# Reading the interface between a minibinder and a plant repeat protein

The starting design is a 73-residue minibinder that lays its second and third helices, and the loop between them, against a largely helical surface. That surface belongs to the target, the pentacotripeptide-repeat region of a PRORP domain-containing protein from flowering plants (Mesangiospermae). All structures and binding outcomes here are computed, not measured.

Target sequence: MVEKVVGLYSEHGKVEEMEELLSTVVESGQAVTVLSRVNSGIIRMYATLNRLDDVEYSVGRMLKQGLSFRCADDVEKVICCYFRVEAYDRLDLFLEHIKRSHKLTKSTYDSLVAGYGRAGLSQRLDTVIKDMELAGVR

Starting design: MSTSEEEKEELEEEAERFLRVARKADSPEAEEAREDAEILLIIIRNPSGMSRDLVEELRKELPRLIRRLEESQ

Backbone model:
């Protein structure tokens, strides 16, 4: 249910309502799982809106709370946002940062391969393929 | 823009009922339902109110979720 509410906020650009929800969840001392679900919703919202600066701020905020991405799909939504705004140097920094706390899944690597391939960024594509092999991801 | 007070009270009562039903079960589904109910109560009780679309979605879906959870018990 909560994810459906987040979807409605995202579809209608209800940014203030989402930020207010996060503030209330933090102040009320709700469970870590609740905080994690709301952070995930905010990050997805900003990514859908192509608001990369807000995505990066929200990811940083989540990590400072001691949380990590809930699933690979959230990471992939963020990566797609980087590709849509063609912010490849910032994507390099994002990937370097999240690898410290996350093991990237095969689906995440496939998204990077597809995106770099479509963008014609052969050097970055080669780097990703090499990283997949070193990580033991097929 | 504004939710009628009657609609807000109605949704709050349904969300509290959802929470009560979720507390009776031990399943992973009931645990998620309890979390959902807690978050929905925060949203419903927010002084800023709810959009018309959100009110209509909650009025439609919340009774369905309660029945589904009750039937799973």
């Amino acid at each position: 249910m909560v994810e459906k509410v987040v979807g409605l906020y995202s579809e209608h650009g209800k940014v203030e309502e989402m930020e207010e929800l996060l503030s209330t969840v933090v102040e009320s001392g709700q469970a870590v799982t609740v905080l994690s679900r709301v952070n995930s919703g905010i990050i997805r919202m900003y990514a859908t809106l192509n608001r990369l600066d807000d995505v990066e701020y929200s990811v940083g905020r989540m990590l400072k709370q001691g949380l990590s991405f809930r699933c690979a799909d959230d990471v992939e939504k963020v990566i797609c946002c980087y590709f849509r705004v063609e912010a490849y140097d910032r994507l390099d920094l994002f990937l370097e940062h999240i690898k410290r706390s996350h093991k990237l899944t095969k689906s995440t690597y496939d998204s990077l391969v597809a995106g770099y391939g479509r963008a014609g960024l052969s050097q970055r594509l080669d780097t990703v393929i090499k990283d997949m092999e070193l990580a033991g991801v097929r | 823009m504004s939710t009628s007070e009657e609609e807000k009270e109605e949704l709050e009562e349904e969300a509290e009922r959802f929470l009560r039903v979720a507390r009776k079960a031990d399943s992973p589904e009931a645990e998620e339902a309890r979390e959902d109910a807690e978050i929905l109560l925060i949203i419903i009780r927010n002084p800023s109110g709810m959009s018309r679309d959100l009110v209509e979605e909650l009025r439609k879906e919340l009774p369905r979720l309660i029945r589904r959870l009750e039937e799973s018990q």

On the binder's second helix, Ile39, Leu40, Ile42 and Ile43 cover a mostly nonpolar patch that includes target Met1, Val2, Leu21 and Val34. Beside them, binder Glu35 and Asp36 form salt bridges with target Arg37. The binder's loop hydrogen-bonds to target Glu20, and its third helix runs along the target from Met1 to His12.

Each variant is built on the best design so far, called the template, and compared with it.

## Met50Leu

Does the Met50Leu variant show enhanced predicted affinity over the starting design? No, the two are comparable. Position 50 lies in the binder's loop, where neither methionine nor leucine keeps a lasting contact with the target. The template retains methionine.

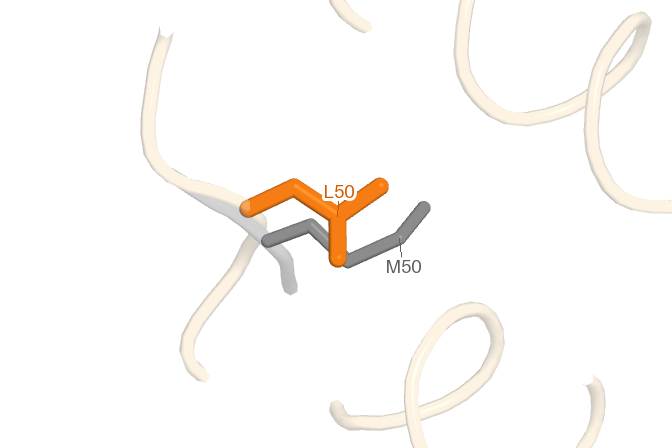
Met50Leu, with the old side chain in gray and the new in orange; target residues, blue in these close-ups, are too distant to appear here. Dashes in these pictures mark polar contacts in a single prediction; only those that persist from model to model count as bonds in the text.

## Asp53Gln

What consequence does Asp53Gln have for binding? Essentially none is predicted. Asp53, on the binder's third helix, rests against target His12 and hydrogen-bonds to it. Glutamine preserves the hydrogen bond, which suggests that a neutral polar group serves about as well as a charged one. Asp53 stays.

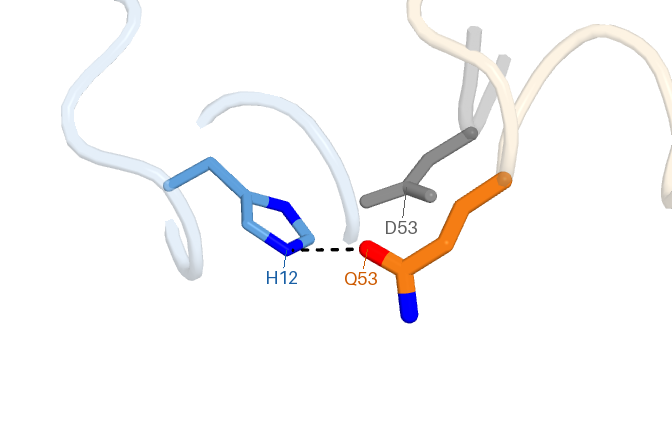
Asp53Gln beside target His12.

## Glu35Gln and Ile42Asp

Is Glu35Gln together with Ile42Asp a favorable change? No, it is predicted to be unfavorable, and the pair is dropped. In the template's second helix, Glu35 engages target Thr33, Val34 and Arg37, while Ile42 lies against target Leu21, Thr24 and Gln30.

The variant cannot be placed reliably on the target, so its contacts are unknown. Losing a salt bridge could hurt, as could pushing a carboxylate toward a leucine, but the effects cannot be separated.

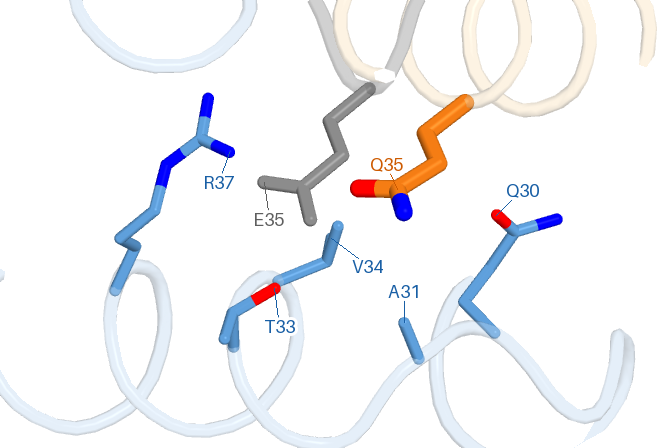
Glu35Gln with target Gln30, Ala31, Thr33, Val34 and Arg37.

## Asp36Trp

Which word fits the Asp36Trp variant's predicted binding, stronger or weaker? Weaker. On the binder's second helix, Asp36 touches target Val2 and pairs with Arg37, although it also sits near the like charge of target Glu3. No dependable arrangement emerges with tryptophan. Its bulk and the missing salt bridge plausibly outweigh any relief from repulsion, and aspartate is kept.

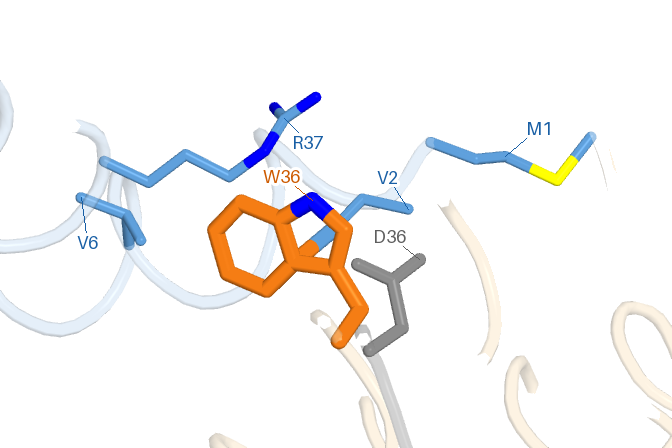
Asp36Trp among target Met1, Val2, Val6 and Arg37.

## Glu32Pro and Glu38Leu

Does the variant with Glu32Pro and Glu38Leu lose or gain affinity? Neither, by prediction. Both positions are on the binder's second helix, at the fringe of the interface. Proline removes a negative charge near target Glu3 and only grazes Arg37, while leucine, like the glutamate before it, hardly reaches target Gln30. A hydrogen bond appears between the backbone of binder Gly49 and target Tyr9, but with no net benefit the template stands.

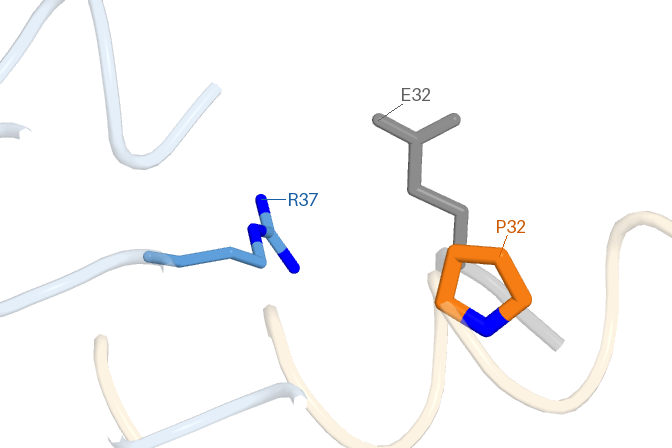
Glu32Pro near target Arg37.

## Glu35Arg and Glu57Asp

Does the binder hold the target more tightly with Glu35Arg and Glu57Asp? Seemingly not; its modelled grip loosens, and neither replacement is kept. The template's Glu35 and Glu57 form salt bridges with target Arg37 and Lys4, respectively. The variant's placement is uncertain, so we can only infer that arginine may repel Arg37, or that the shorter aspartate may fall short of Lys4.

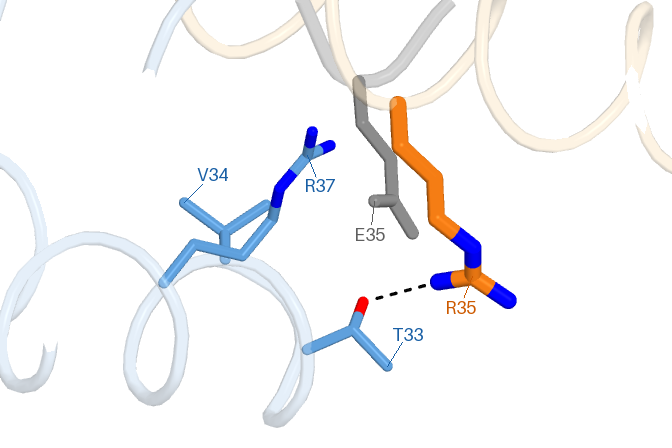
Glu35Arg with target Thr33, Val34 and Arg37.

## Glu32Gly and Glu57Leu

Do Glu32Gly and Glu57Leu enhance affinity over the template? No, predicted affinity is comparable. Binder Gly32 sheds the charge near target Glu3 and just brushes Arg37. On the third helix, Leu57 gives up the salt bridge but nestles among target Met1, Lys4, Val5 and Leu8. Nonpolar contact may compensate for the lost charge pair, though the glycine clouds that reading. The template is unchanged.

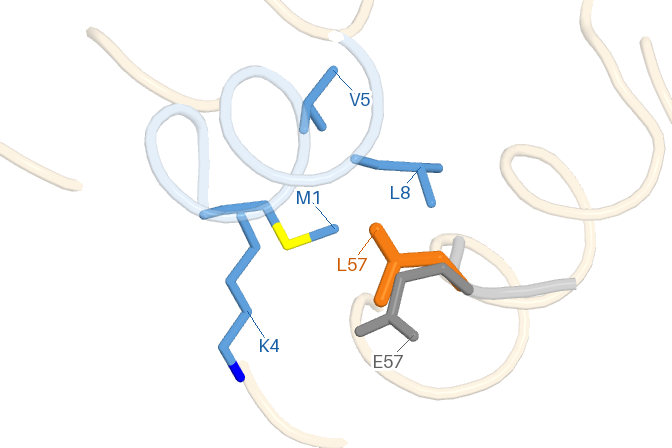
Glu57Leu with target Met1, Lys4, Val5 and Leu8.

## Leu54Gly and Glu57Phe

What do Leu54Gly and Glu57Phe do to binding? It is predicted to weaken, so both are set aside. On the third helix, Leu54 normally covers target Val5 and Tyr9, and Glu57 meets target Lys4 and Leu8. This variant yields no trustworthy bound structure. Glycine could leave a hollow and loosen the helix, or the phenylalanine ring could crowd its neighbors.

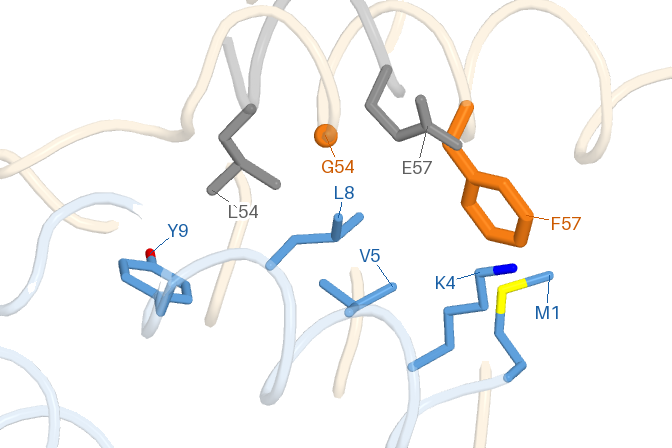
Leu54Gly and Glu57Phe facing target Met1, Lys4, Val5, Leu8 and Tyr9.

## Leu54Ile

Could you say whether Leu54Ile is a favorable change? Yes, it is predicted to be favorable, and this variant becomes the template. Isoleucine keeps leucine's contacts with target Val5 and Tyr9 and adds Leu8. Elsewhere, binder Leu40 reaches target Val2, and the backbone of binder Gly49 hydrogen-bonds to target Tyr9.

The two side chains are the same size, but isoleucine branches at the beta carbon, next to the backbone. That shape seems to suit this site.

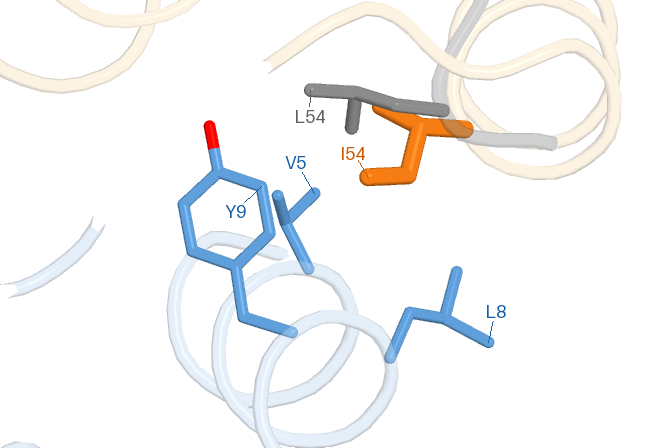
Leu54Ile against target Val5, Leu8 and Tyr9.

## Ile54Tyr

Is binding stronger or weaker with Ile54Tyr? It is predicted to be far weaker. Where Ile54 fits against target Val5, Leu8 and Tyr9, tyrosine leaves the binder without a convincing position on the target. Its long, rigid ring is probably too large for the space. Isoleucine remains.

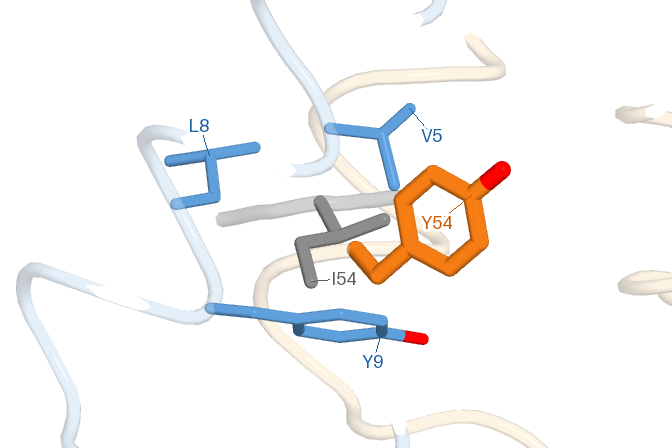
Ile54Tyr with target Val5, Leu8 and Tyr9.

## Glu35Gln and Leu62Ile

Does the variant carrying Glu35Gln and Leu62Ile gain or lose affinity? It loses predicted affinity and is not retained. Binder Gln35 still meets target Thr33 and Val34, but its link to Arg37 becomes a hydrogen bond in place of a salt bridge. Binder Glu32 picks up a salt bridge with that arginine, while binder Ile39 loses target Leu21.

Position 62, on the third helix, makes no consistent target contact with either side chain. That makes glutamine the likelier cause, although isoleucine could disturb the binder's own fold.

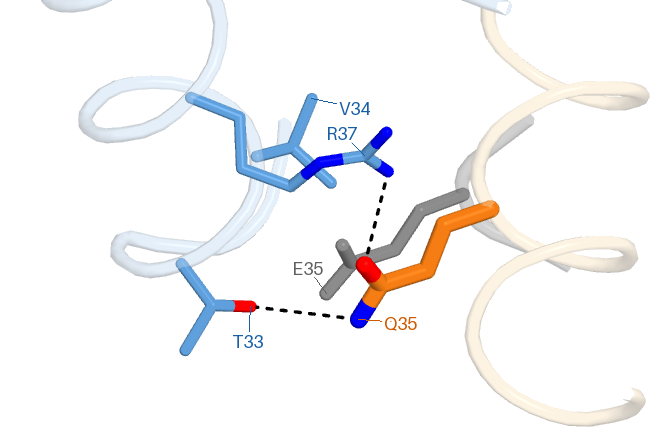
Glu35Gln beside target Thr33, Val34 and Arg37.

## Glu35Tyr

Does the Glu35Tyr variant hold on more tightly? Seemingly not; the computed grip loosens. Tyrosine leans on target Thr33 but forfeits the hydrogen bond to it, along with the Val34 contact and the Arg37 salt bridge. Binder Glu32 again pairs with the arginine, and binder Ile39 again slips off target Leu21. A ring appears to be a poor substitute for glutamate at this polar edge, so Glu35 stays.

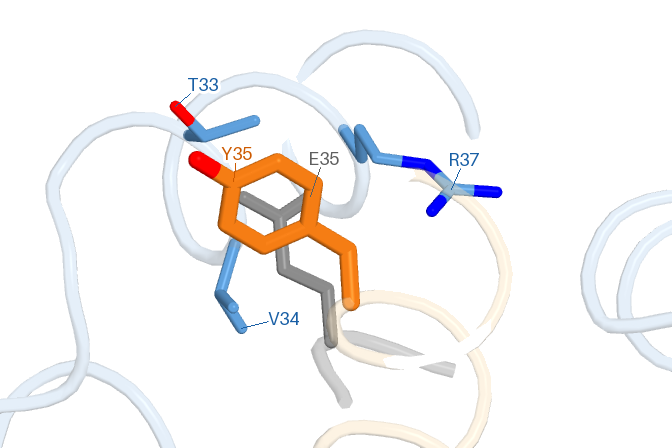
Glu35Tyr with target Thr33, Val34 and Arg37.

## Glu61Leu

Does Glu61Leu enhance affinity over the template? No, predicted affinity is greatly diminished, and glutamate is kept. In this template, Glu61 on the third helix lies against target Met1, whereas leucine contacts Lys4. Binder Leu40, Ile54 and Glu57 lose their packing against target Val2, Val5 and Lys4, respectively, although binder Ser48 gains a hydrogen bond to target Glu20. The pattern suggests a shift in how the binder sits, but does not fully explain so large a loss.

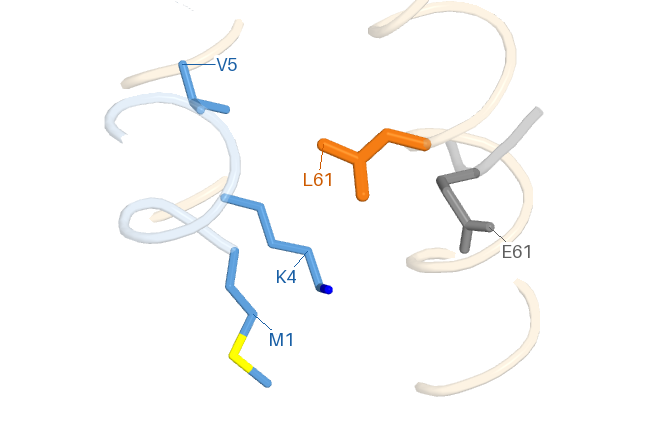
Glu61Leu near target Met1, Lys4 and Val5.

## Ile39Phe and Ile42Met

What consequence do Ile39Phe and Ile42Met have for binding? It becomes stronger in the prediction, and both second-helix replacements enter the template. Phe39 keeps isoleucine's contacts with target Val2, Leu21 and Val34 and extends to Val5, Val25 and Val38, while its backbone hydrogen-bonds to target Gln30. Met42 leaves target Leu21, keeps Thr24 and adds Val25 and Gln30.

The polar edge also rearranges. Binder Glu32 takes over Glu35's salt bridge with target Arg37, and binder Asp36 hydrogen-bonds to the backbone of target Met1. Filling a valine-rich hollow is an appealing explanation, but this variant alone cannot divide the credit.

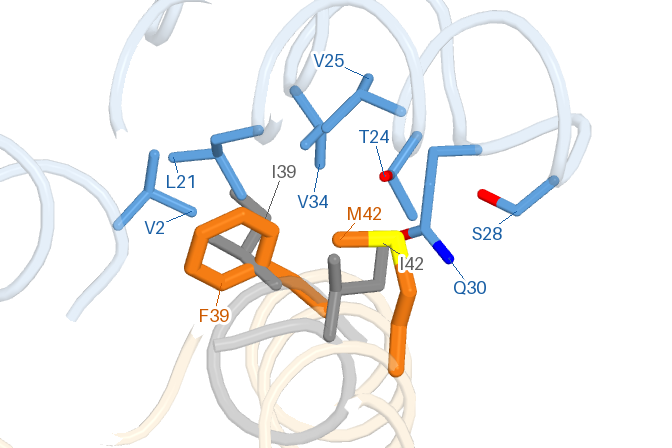
Ile39Phe and Ile42Met among target Val2, Leu21, Thr24, Val25, Ser28, Gln30 and Val34.

## Glu35Ser

Would you call Glu35Ser a favorable change? No, the prediction is unfavorable. Even without its salt bridge, binder Glu35 touches target Ala31 and hydrogen-bonds to Thr33. Serine only skims these residues and their neighbors, which suggests that reach matters here. The template keeps glutamate.

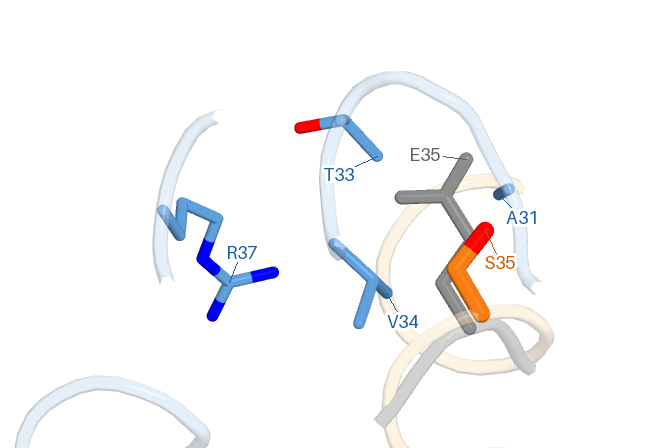
Glu35Ser with target Ala31, Thr33, Val34 and Arg37.

## Asp36Glu

Does Asp36Glu make binding stronger or weaker? Weaker, as modelled, so aspartate remains. Glutamate preserves both the salt bridge with target Arg37 and the hydrogen bond to the Met1 backbone. However, it no longer sits snugly against Met1, and binder Phe39 loses target Leu21, while binder Ile43 gains target Tyr9. The longer side chain may keep its polar partners only by nudging the helix out of place.

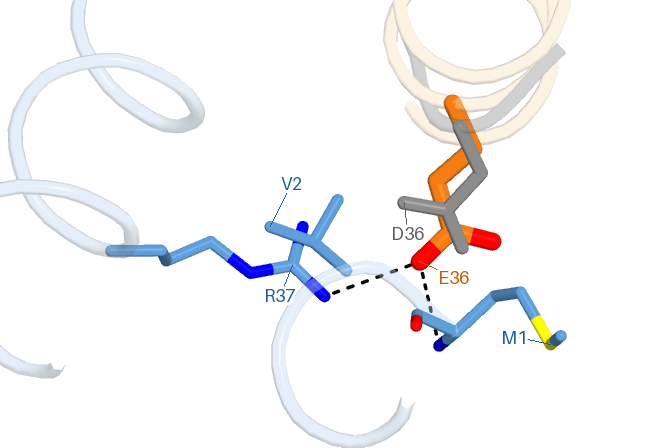
Asp36Glu beside target Met1, Val2 and Arg37.

## Ile54Thr

Does the Ile54Thr variant lose or gain affinity? Neither is predicted, and the template keeps Ile54. Isoleucine now rests on target Leu8 and Tyr9, which threonine touches only lightly, so contacts alone do not explain the tie. Both residues are beta-branched. Given the results with leucine and tyrosine, a compact, branched shape may count for more here than nonpolar surface does.

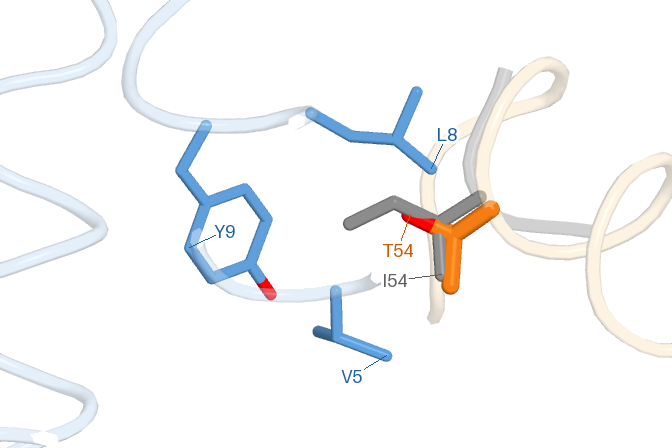
Ile54Thr with target Val5, Leu8 and Tyr9.

## Phe39Leu

Does the Phe39Leu variant cling more tightly to the target? Seemingly not; its predicted hold slackens. Leucine reaches only target Val2 and Val34, leaving the rest of the hollow untouched, and target Arg37 switches back from binder Glu32 to Glu35. Because Met42 is still present, this comparison isolates position 39 and supports the inference that the larger ring fills the site better. Phe39 is retained.

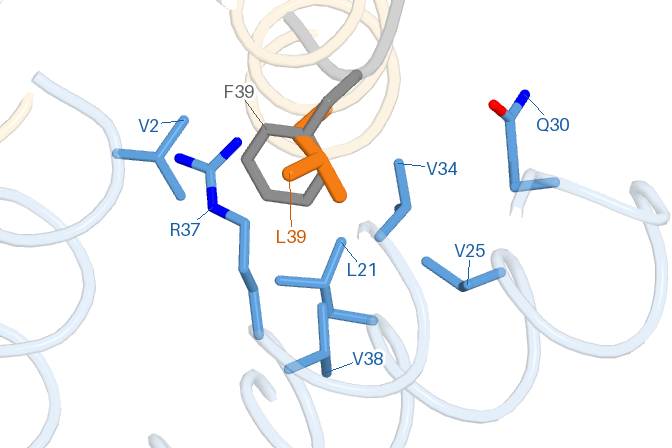
Phe39Leu among target Val2, Leu21, Val25, Gln30, Val34, Arg37 and Val38.

## Ile43Val

Does the Ile43Val variant show enhanced affinity over the template? Yes, predicted affinity is enhanced, and valine is adopted. At this second-helix position, isoleucine makes only glancing contact with target Leu21, and valine is similarly loose against target Val5, Tyr9 and Leu21. The contacts do not explain the gain, though a smaller side chain might let its neighbors settle.

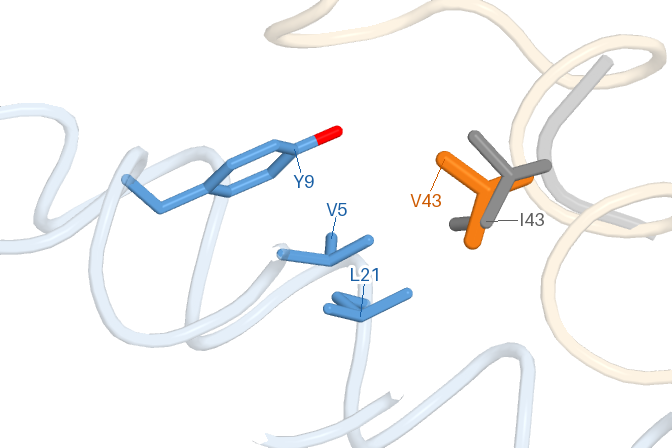
Ile43Val near target Val5, Tyr9 and Leu21.

## The resulting design and what the target wants

The best design carries Ile39Phe, Ile42Met, Ile43Val and Leu54Ile. It is predicted to bind far better than the starting design, and its interface is modelled with confidence.

Final sequence: MSTSEEEKEELEEEAERFLRVARKADSPEAEEAREDAEFLLMVIRNPSGMSRDIVEELRKELPRLIRRLEESQ

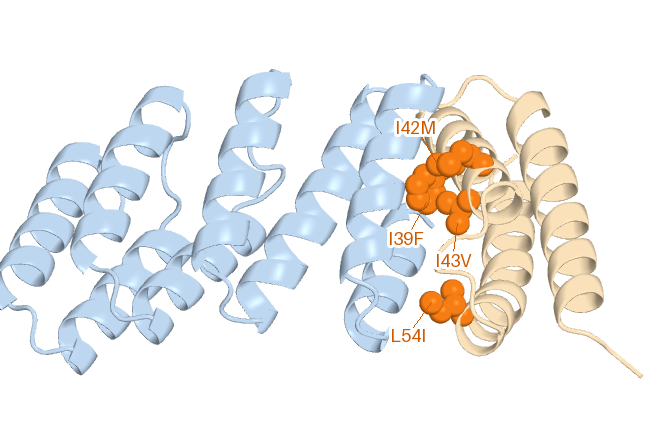
The final complex, with the target in pale blue, the binder in pale orange and the side chains that differ from the start as orange spheres.

The predictions favor a nonpolar center built around binder Phe39, whose ring meets target Val2, Val5, Leu21, Val25, Val34 and Val38. A small valine is preferred at binder position 43, and methionine fits at 42, though its separate contribution is untested. Position 54 favors a compact, beta-branched residue facing target Leu8 and Tyr9. Binder leucines 40, 58, 62 and 65 complete the cover over target Met1, Val5 and Leu8.

At the polar edge, the predictions favor acids of particular lengths: glutamate at binder position 35 to reach target Thr33, and aspartate at 36 to link target Arg37 and the Met1 backbone. Binder Glu61 is also worth keeping, although it is not among the final contacts. Positions 32, 38, 50 and 53 appear more tolerant, as does 57 toward leucine.

The changes to avoid, on these predictions, are large rings at binder positions 35, 36 and 54, serine at 35, a longer acid at 36, and leucine at 39 or 61.